# Editing a nanobody against a beta-hydroxyacyl-ACP dehydratase

The target was a beta-hydroxyacyl-ACP dehydratase from a Planctomycetota bacterium.

Target sequence: MPRALVDLSSLDLSQDVLPIETVRAHLPHRHEFQMIDGVCHLDLEAGSIVSYKDWDPEPWWARGHIPGRPLMPGVLQCEGAAQTATLLLKLLEGYAPEQFVGLGGLENTRFRGQVTPPCRVHFVSTVGKKSGNRMARYPAQAYCGGKLVMDMELLGVLL

Starting nanobody, numbered sequentially along the chain: EVQLQASGGGFVQPGGSLRLSCAASGAPRYAPTRGWFRQAPGKEREFVSAITGVLIVRHYYADSVKGRFTISRDNSKNTVYLQMNSLRAEDTATYYCAWFIPGGGEPLGAYWGQGTQVTVSS

All structures and outcomes here were predicted rather than measured, and real binding may differ.

## 1. Mutant P32E, G53A, G104Y

It seems that P32E, G53A and G104Y, one in each CDR of the starting nanobody, were unfavorable to predicted binding. Neither design could be placed reliably on the target, so we had no contacts to explain why. The starting design remained our template.

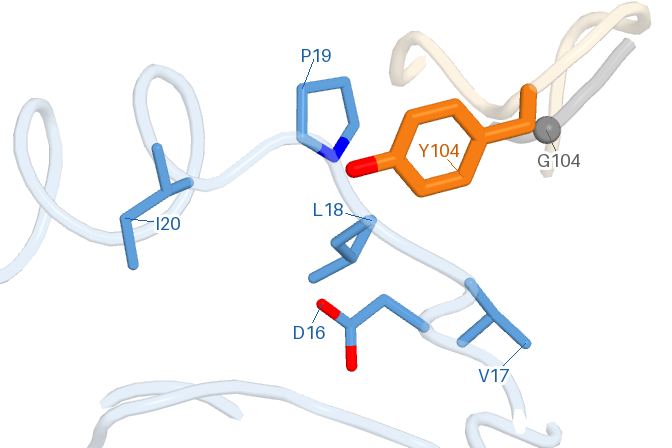
G104Y near target Leu18 and Pro19, with the old binder laid onto the new pose (old side chain gray, new one orange, target residues blue). Dashes in these pictures mark polar contacts in a single prediction; the text follows the consensus of the predictions, so the two can differ.

## 2. Mutant R58M, L108Y

Given R58M in CDR2 and L108Y in CDR3, predicted binding rose sharply. A credible complex appeared, with binder Met58 against target Tyr95 and Leu158, and binder Tyr108 against target Leu18. Methionine plausibly suited that hydrophobic patch better than charged arginine, although the edits shared the credit. This mutant became the template.

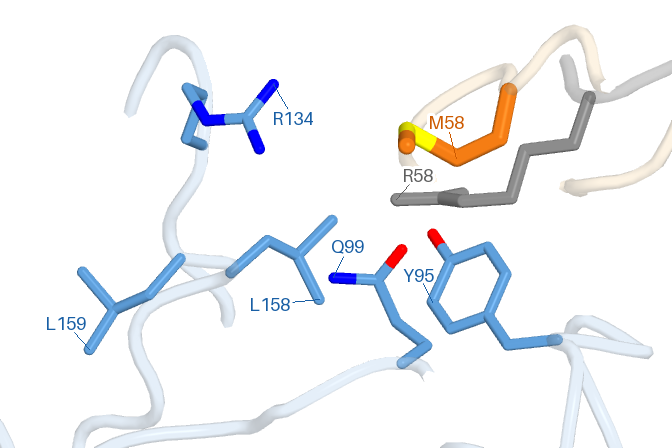
R58M beside target Tyr95, Gln99 and Leu158.

## 3. Mutant R29Q, L55R, G103R

Due to R29Q, L55R and G103R, the modelled interaction was badly undermined, and its geometry became uncertain. Binder Leu55 had rested against target Glu93, Lys129 and Lys130, where arginine might be repelled by the lysines. Binder Arg29 had only grazed target Glu45, and Gly103 the helix around target Ala25. We kept the template.

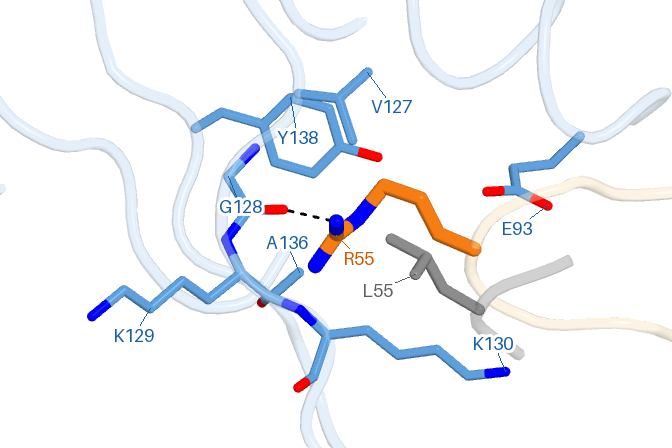
L55R among target Glu93, Lys129 and Lys130.

## 4. Mutant T52Y, G53F

T52Y and G53F, placed in the template, seemed highly unfavorable to predicted binding. Binder Thr52 had hydrogen-bonded to the backbone of target Glu93 and Gly94, while binder Gly53 had bonded to Glu93 backbone to backbone. So close an approach probably left little room for two aromatic rings, and no reliable pose remained.

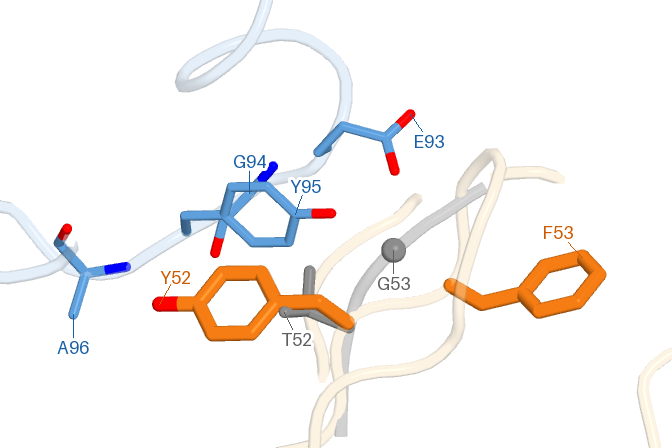
T52Y and G53F, laid onto the earlier pose, near target Glu93, Gly94 and Tyr95.

## 5. Mutant T52Y, L55F, I101F

With T52Y, L55F and I101F, expected binding dropped steeply, again without a trustworthy pose. Binder Ile101 had merely brushed target Leu44 and Leu91, whereas Thr52 and Leu55 had both bonded to target Glu93. The recurring tyrosine at binder position 52 was a suspect, but either phenylalanine could have added crowding.

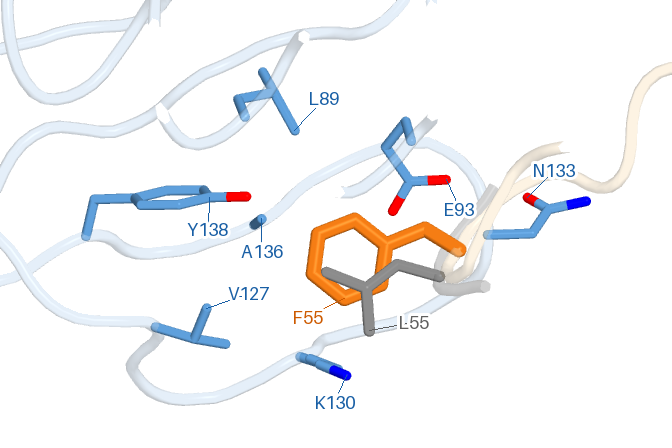
L55F near target Glu93, Lys130 and Tyr138.

## 6. Mutant R29S, Y108E

R29S and Y108E severely weakened the predicted interaction, leaving its arrangement unresolved. Binder Tyr108 had leaned on target Leu18, a poor partner for a carboxylate. Both edits also made the binder more negative, which may have mattered near target Glu45, lightly touched by binder Arg29 before.

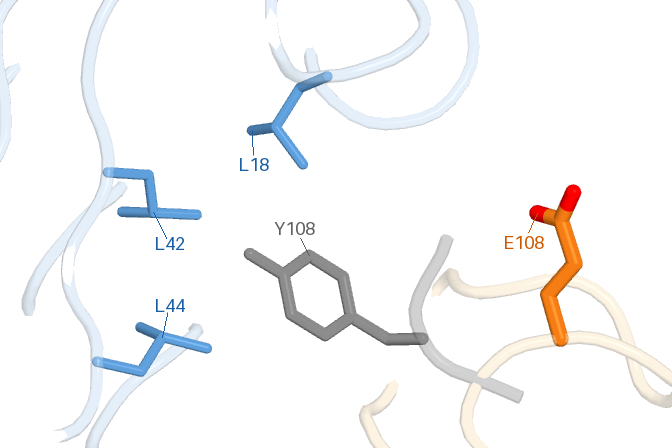
Y108E, laid onto the earlier pose, near target Leu18, Leu42 and Leu44.

## 7. Mutant V54M, I56T

It seems that V54M and I56T were roughly inconsequential for predicted binding. Binder Met54 preserved valine's backbone bond to target Glu93. The smaller binder Thr56 still reached target Tyr95 and Leu158, but gave up isoleucine's contacts with Glu93, Lys130, Arg134 and Met135. Those contacts were apparently dispensable here. The template stood.

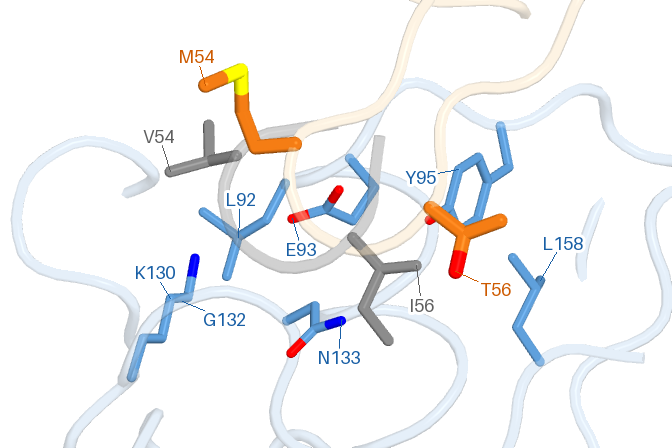
I56T and V54M near target Glu93, Tyr95 and Leu158.

## 8. Mutant T52I, G103A, Y108R

Modelled binding, given T52I, G103A and Y108R, fell a long way, and the binder had no dependable placement. Isoleucine lacked the hydroxyl that binder Thr52 had offered the target backbone at Glu93 and Gly94. That was one possible cause, alongside a stiffer CDR3 and a charge where tyrosine had met target Leu18.

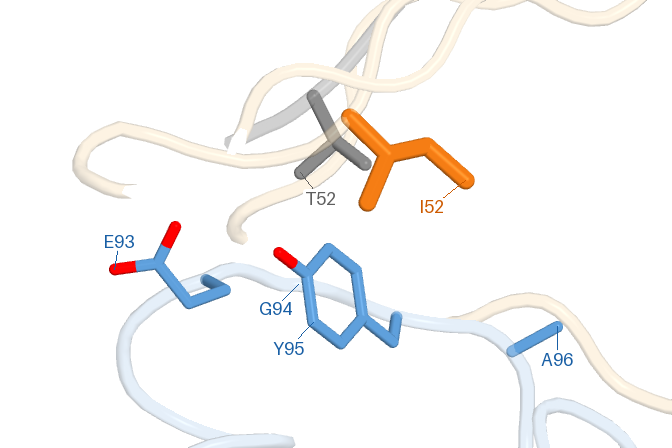
T52I facing target Glu93, Gly94 and Tyr95.

## 9. Mutant I56Y, P102G

Due to I56Y and P102G, the predicted interaction was heavily undermined. Binder Tyr56 lost its backbone bond to target Glu93 but gained bonds to the backbone of target Gly132, Arg134 and Met135. Binder Gly102 lost proline's backbone bond to target His26 and most of its grip on target Gly94 through Ala96. Perhaps CDR3 became too flexible; in any case, new hydrogen bonds did not guarantee a better design.

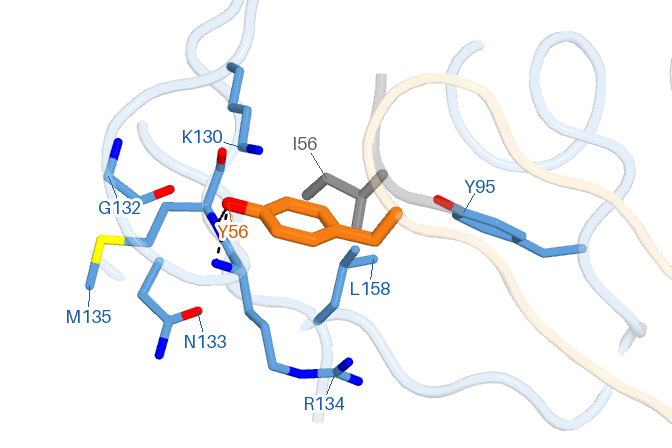
I56Y against target Lys130, Asn133, Arg134 and Leu158.

## 10. Mutant Y30W, P32K

Y30W and P32K, both in CDR1, appeared very unfavorable to computed binding. Binder Trp30 retained target Leu44 but lost tyrosine's contact with Leu92 and the hydrogen bonds to Glu45 and Leu92. Binder Lys32 touched target Leu92 instead of Glu93 and Gly94. The larger side chains probably spoiled a snug fit.

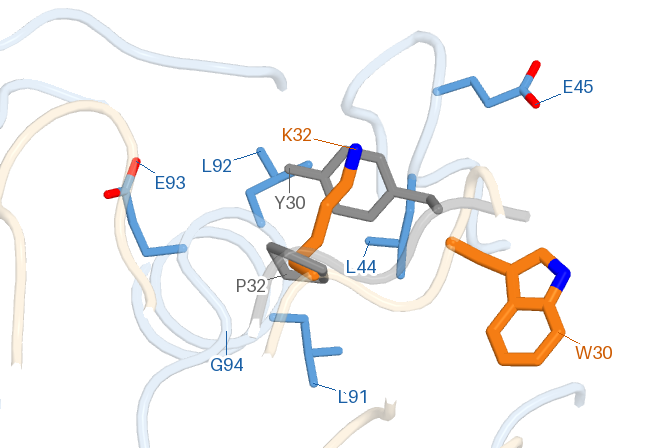
P32K and Y30W near target Leu44, Leu92 and Glu93.

## 11. Mutant G53D, V54P, Y108W

Given G53D, V54P and Y108W, predicted binding dropped sharply, and the pose became doubtful. The backbones of binder Gly53 and Val54 had both bonded to target Glu93. Aspartate could repel that glutamate, and proline has no amide hydrogen to donate. We could not separate these effects from tryptophan's at the target Leu18 contact.

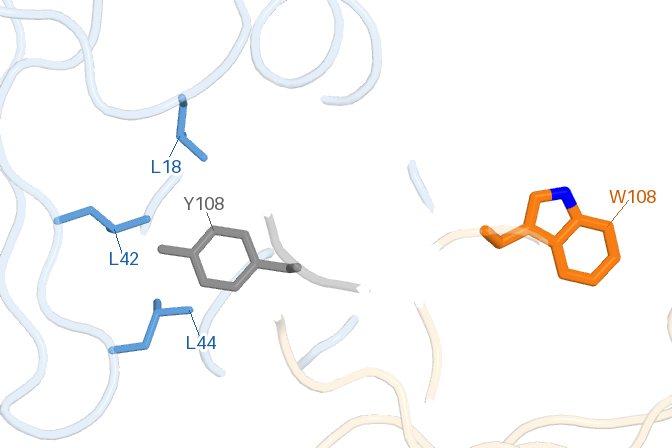
Y108W, laid onto the earlier pose, near target Leu18, Leu42 and Leu44.

## 12. Mutant M58K, P102Y, G103F

M58K, P102Y and G103F greatly weakened the modelled interaction. The binder shifted, and its Lys58 only skimmed target Tyr95 and Leu159, where methionine had sat firmly on Tyr95 and Leu158. Binder Tyr102 lay against target His26, Ala96 and Pro97, but Phe103 found no lasting partner, and Tyr30 lost target Leu44 and Leu92. Charge on the hydrophobic patch was one plausible culprit.

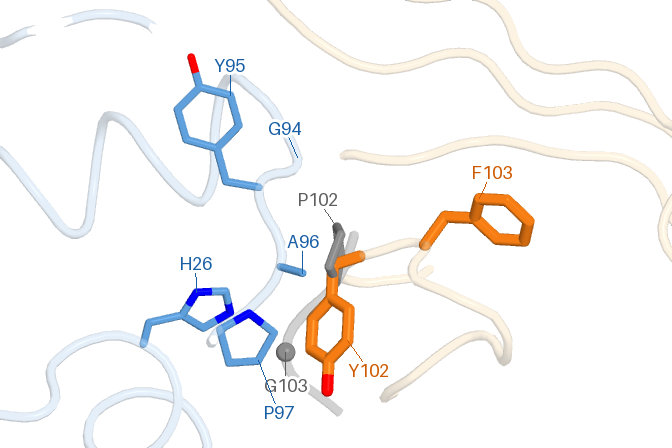
P102Y and G103F near target His26, Ala96 and Pro97.

## 13. Mutant T33I, T52Y, Y108V

It seems that T33I, T52Y and Y108V were strongly unfavorable to predicted binding, with no convincing complex left. Both binder threonines had hydrogen-bonded to the backbone of target Gly94, and losing them probably removed an anchor. Valine also offered less reach than tyrosine toward target Leu18.

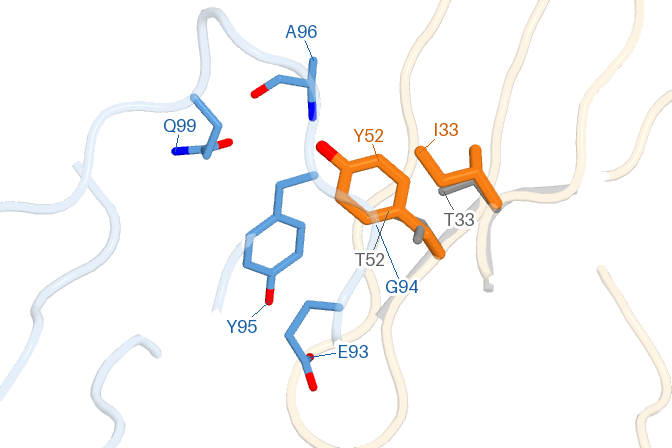
T52Y and T33I, laid onto the earlier pose, around target Glu93, Gly94 and Tyr95.

## 14. Mutant I56R, Y108L

Expected binding, given I56R and Y108L, rose. Binder Arg56 traded isoleucine's contacts with target Glu93, Lys130, Arg134 and Met135 for a bond to the Leu158 backbone and contact with Leu159, at the chain's end. The restored binder Leu108 only brushed target Leu18, Pro19 and Thr22, so tyrosine had not been essential there. Binder Gly103 gained a backbone bond to Thr22, and Met58 reached target Gln99. Both edits entered the template.

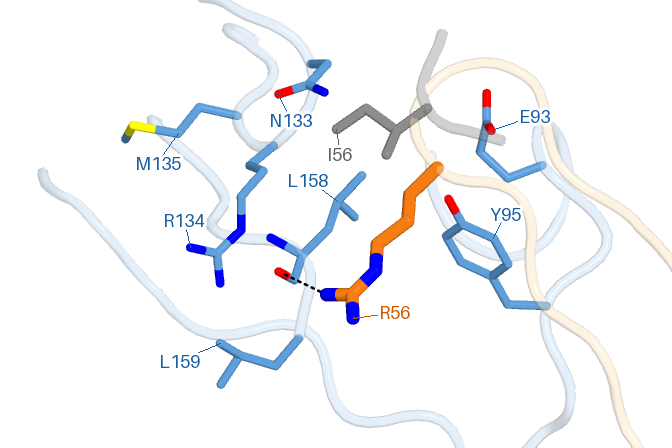
I56R beside target Tyr95, Leu158 and Leu159.

## 15. Mutant T52G, R56I

Due to T52G and R56I, the predicted interaction was undermined. Binder Gly52 lost threonine's bond to target Glu93 and its contact with Tyr95. Binder Ile56 lay against target Arg134 and Leu158, without arginine's bond to the Leu158 backbone. Position 52 seemed to need more than small size, though either edit could have contributed. The template was unchanged.

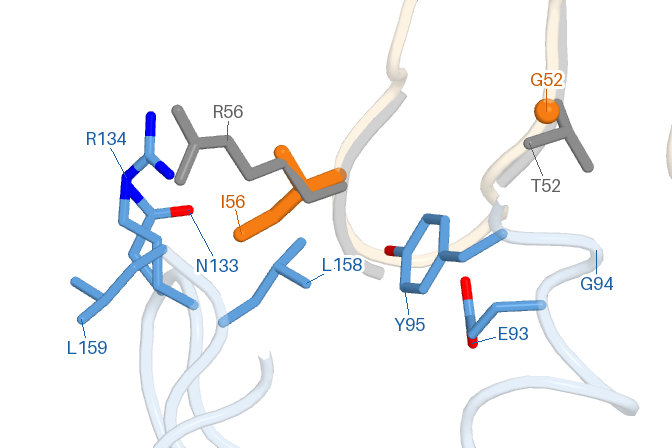
R56I and T52G near target Glu93, Tyr95 and Leu158.

## 16. Mutant R56I, I101L, P102Y

R56I, I101L and P102Y together seemed favorable to predicted binding. Binder Ile56 gave up arginine's bond to target Leu158 but recovered Glu93, Lys130, Arg134 and Met135, and binder Thr52 regained its bond to target Gly94. Binder Leu101 met target Leu91 where isoleucine had met Leu44. Binder Tyr102 exchanged proline's contacts with target His26 and Gly94 for Tyr95, Ala96 and Pro97, a surface suited to a ring.

This became the template. Since R56I and P102Y had each appeared in a poorer mutant, their companions probably mattered.

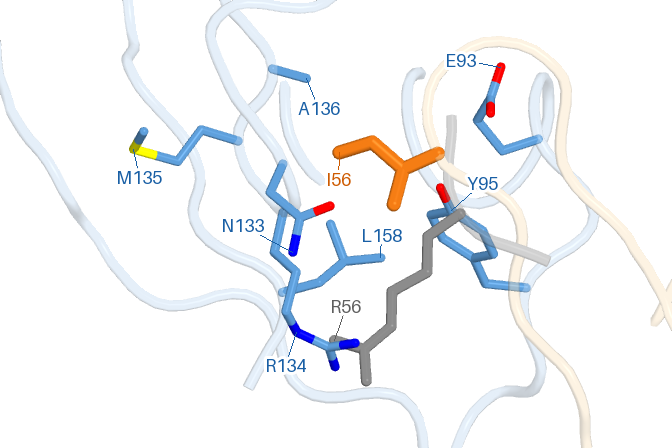
R56I among target Glu93, Arg134, Met135 and Leu158.

## 17. Mutant Y30F, Y102N, L108G

With Y30F, Y102N and L108G, computed binding dropped steeply, and the placement became unreliable. Binder Tyr30, which had touched target Leu44, lost only its hydroxyl. The other edits removed the ring covering target Tyr95 through Pro97 and the leucine on target Pro19, so lost nonpolar contact was a likely explanation.

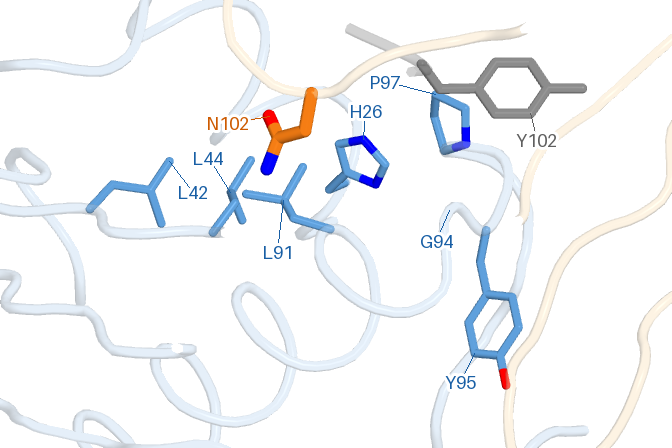
Y102N, laid onto the earlier pose, near target His26, Tyr95 and Pro97.

## What this target wanted

The best design was mutant 16, which differed from the start by R58M, I101L and P102Y. It had a confidently modelled interface and far better predicted binding.

Final sequence: EVQLQASGGGFVQPGGSLRLSCAASGAPRYAPTRGWFRQAPGKEREFVSAITGVLIVMHYYADSVKGRFTISRDNSKNTVYLQMNSLRAEDTATYYCAWFLYGGGEPLGAYWGQGTQVTVSS

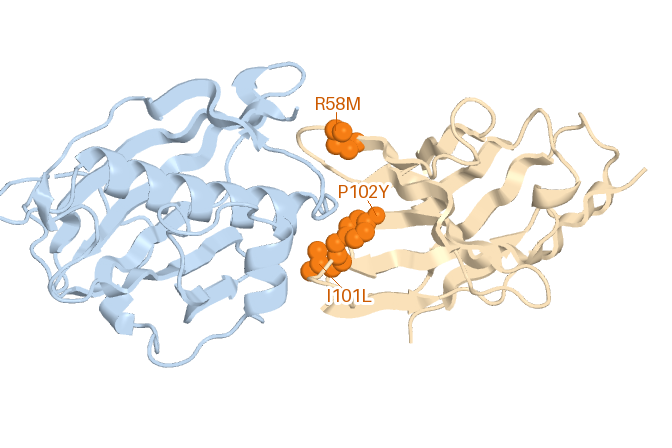
The whole final complex, with the target pale blue, the binder pale orange and side chains changed from the start as orange spheres.

The predictions favored a close fit around target Glu93 through Pro97. Binder Thr33 and Thr52 supplied compact hydroxyl side chains to the target backbone, Pro32 lay against Glu93 and Gly94, and the backbone from Gly53 through Ile56 bonded to Glu93. Framework Tyr60, never edited, added contacts with target Tyr95, Ala96 and Gln99.

Around that core, they favored nonpolar or aromatic binder side chains: Met58 on target Tyr95 and Leu158, Tyr102 on Tyr95 through Pro97, Leu101 on Leu91, Leu108 on Pro19, Tyr30 on Leu44, and Leu55 along Glu93 and Lys129. Binder position 56 was more permissive, accepting isoleucine, threonine or arginine.

They disfavored mutants that replaced binder Thr33, Thr52, Gly53, Leu55 or Gly103, put proline at 54, enlarged Tyr30 and Pro32, or placed charge at 58 or 108. Because every mutant combined edits, these warnings applied to combinations, with no single edit shown to be responsible.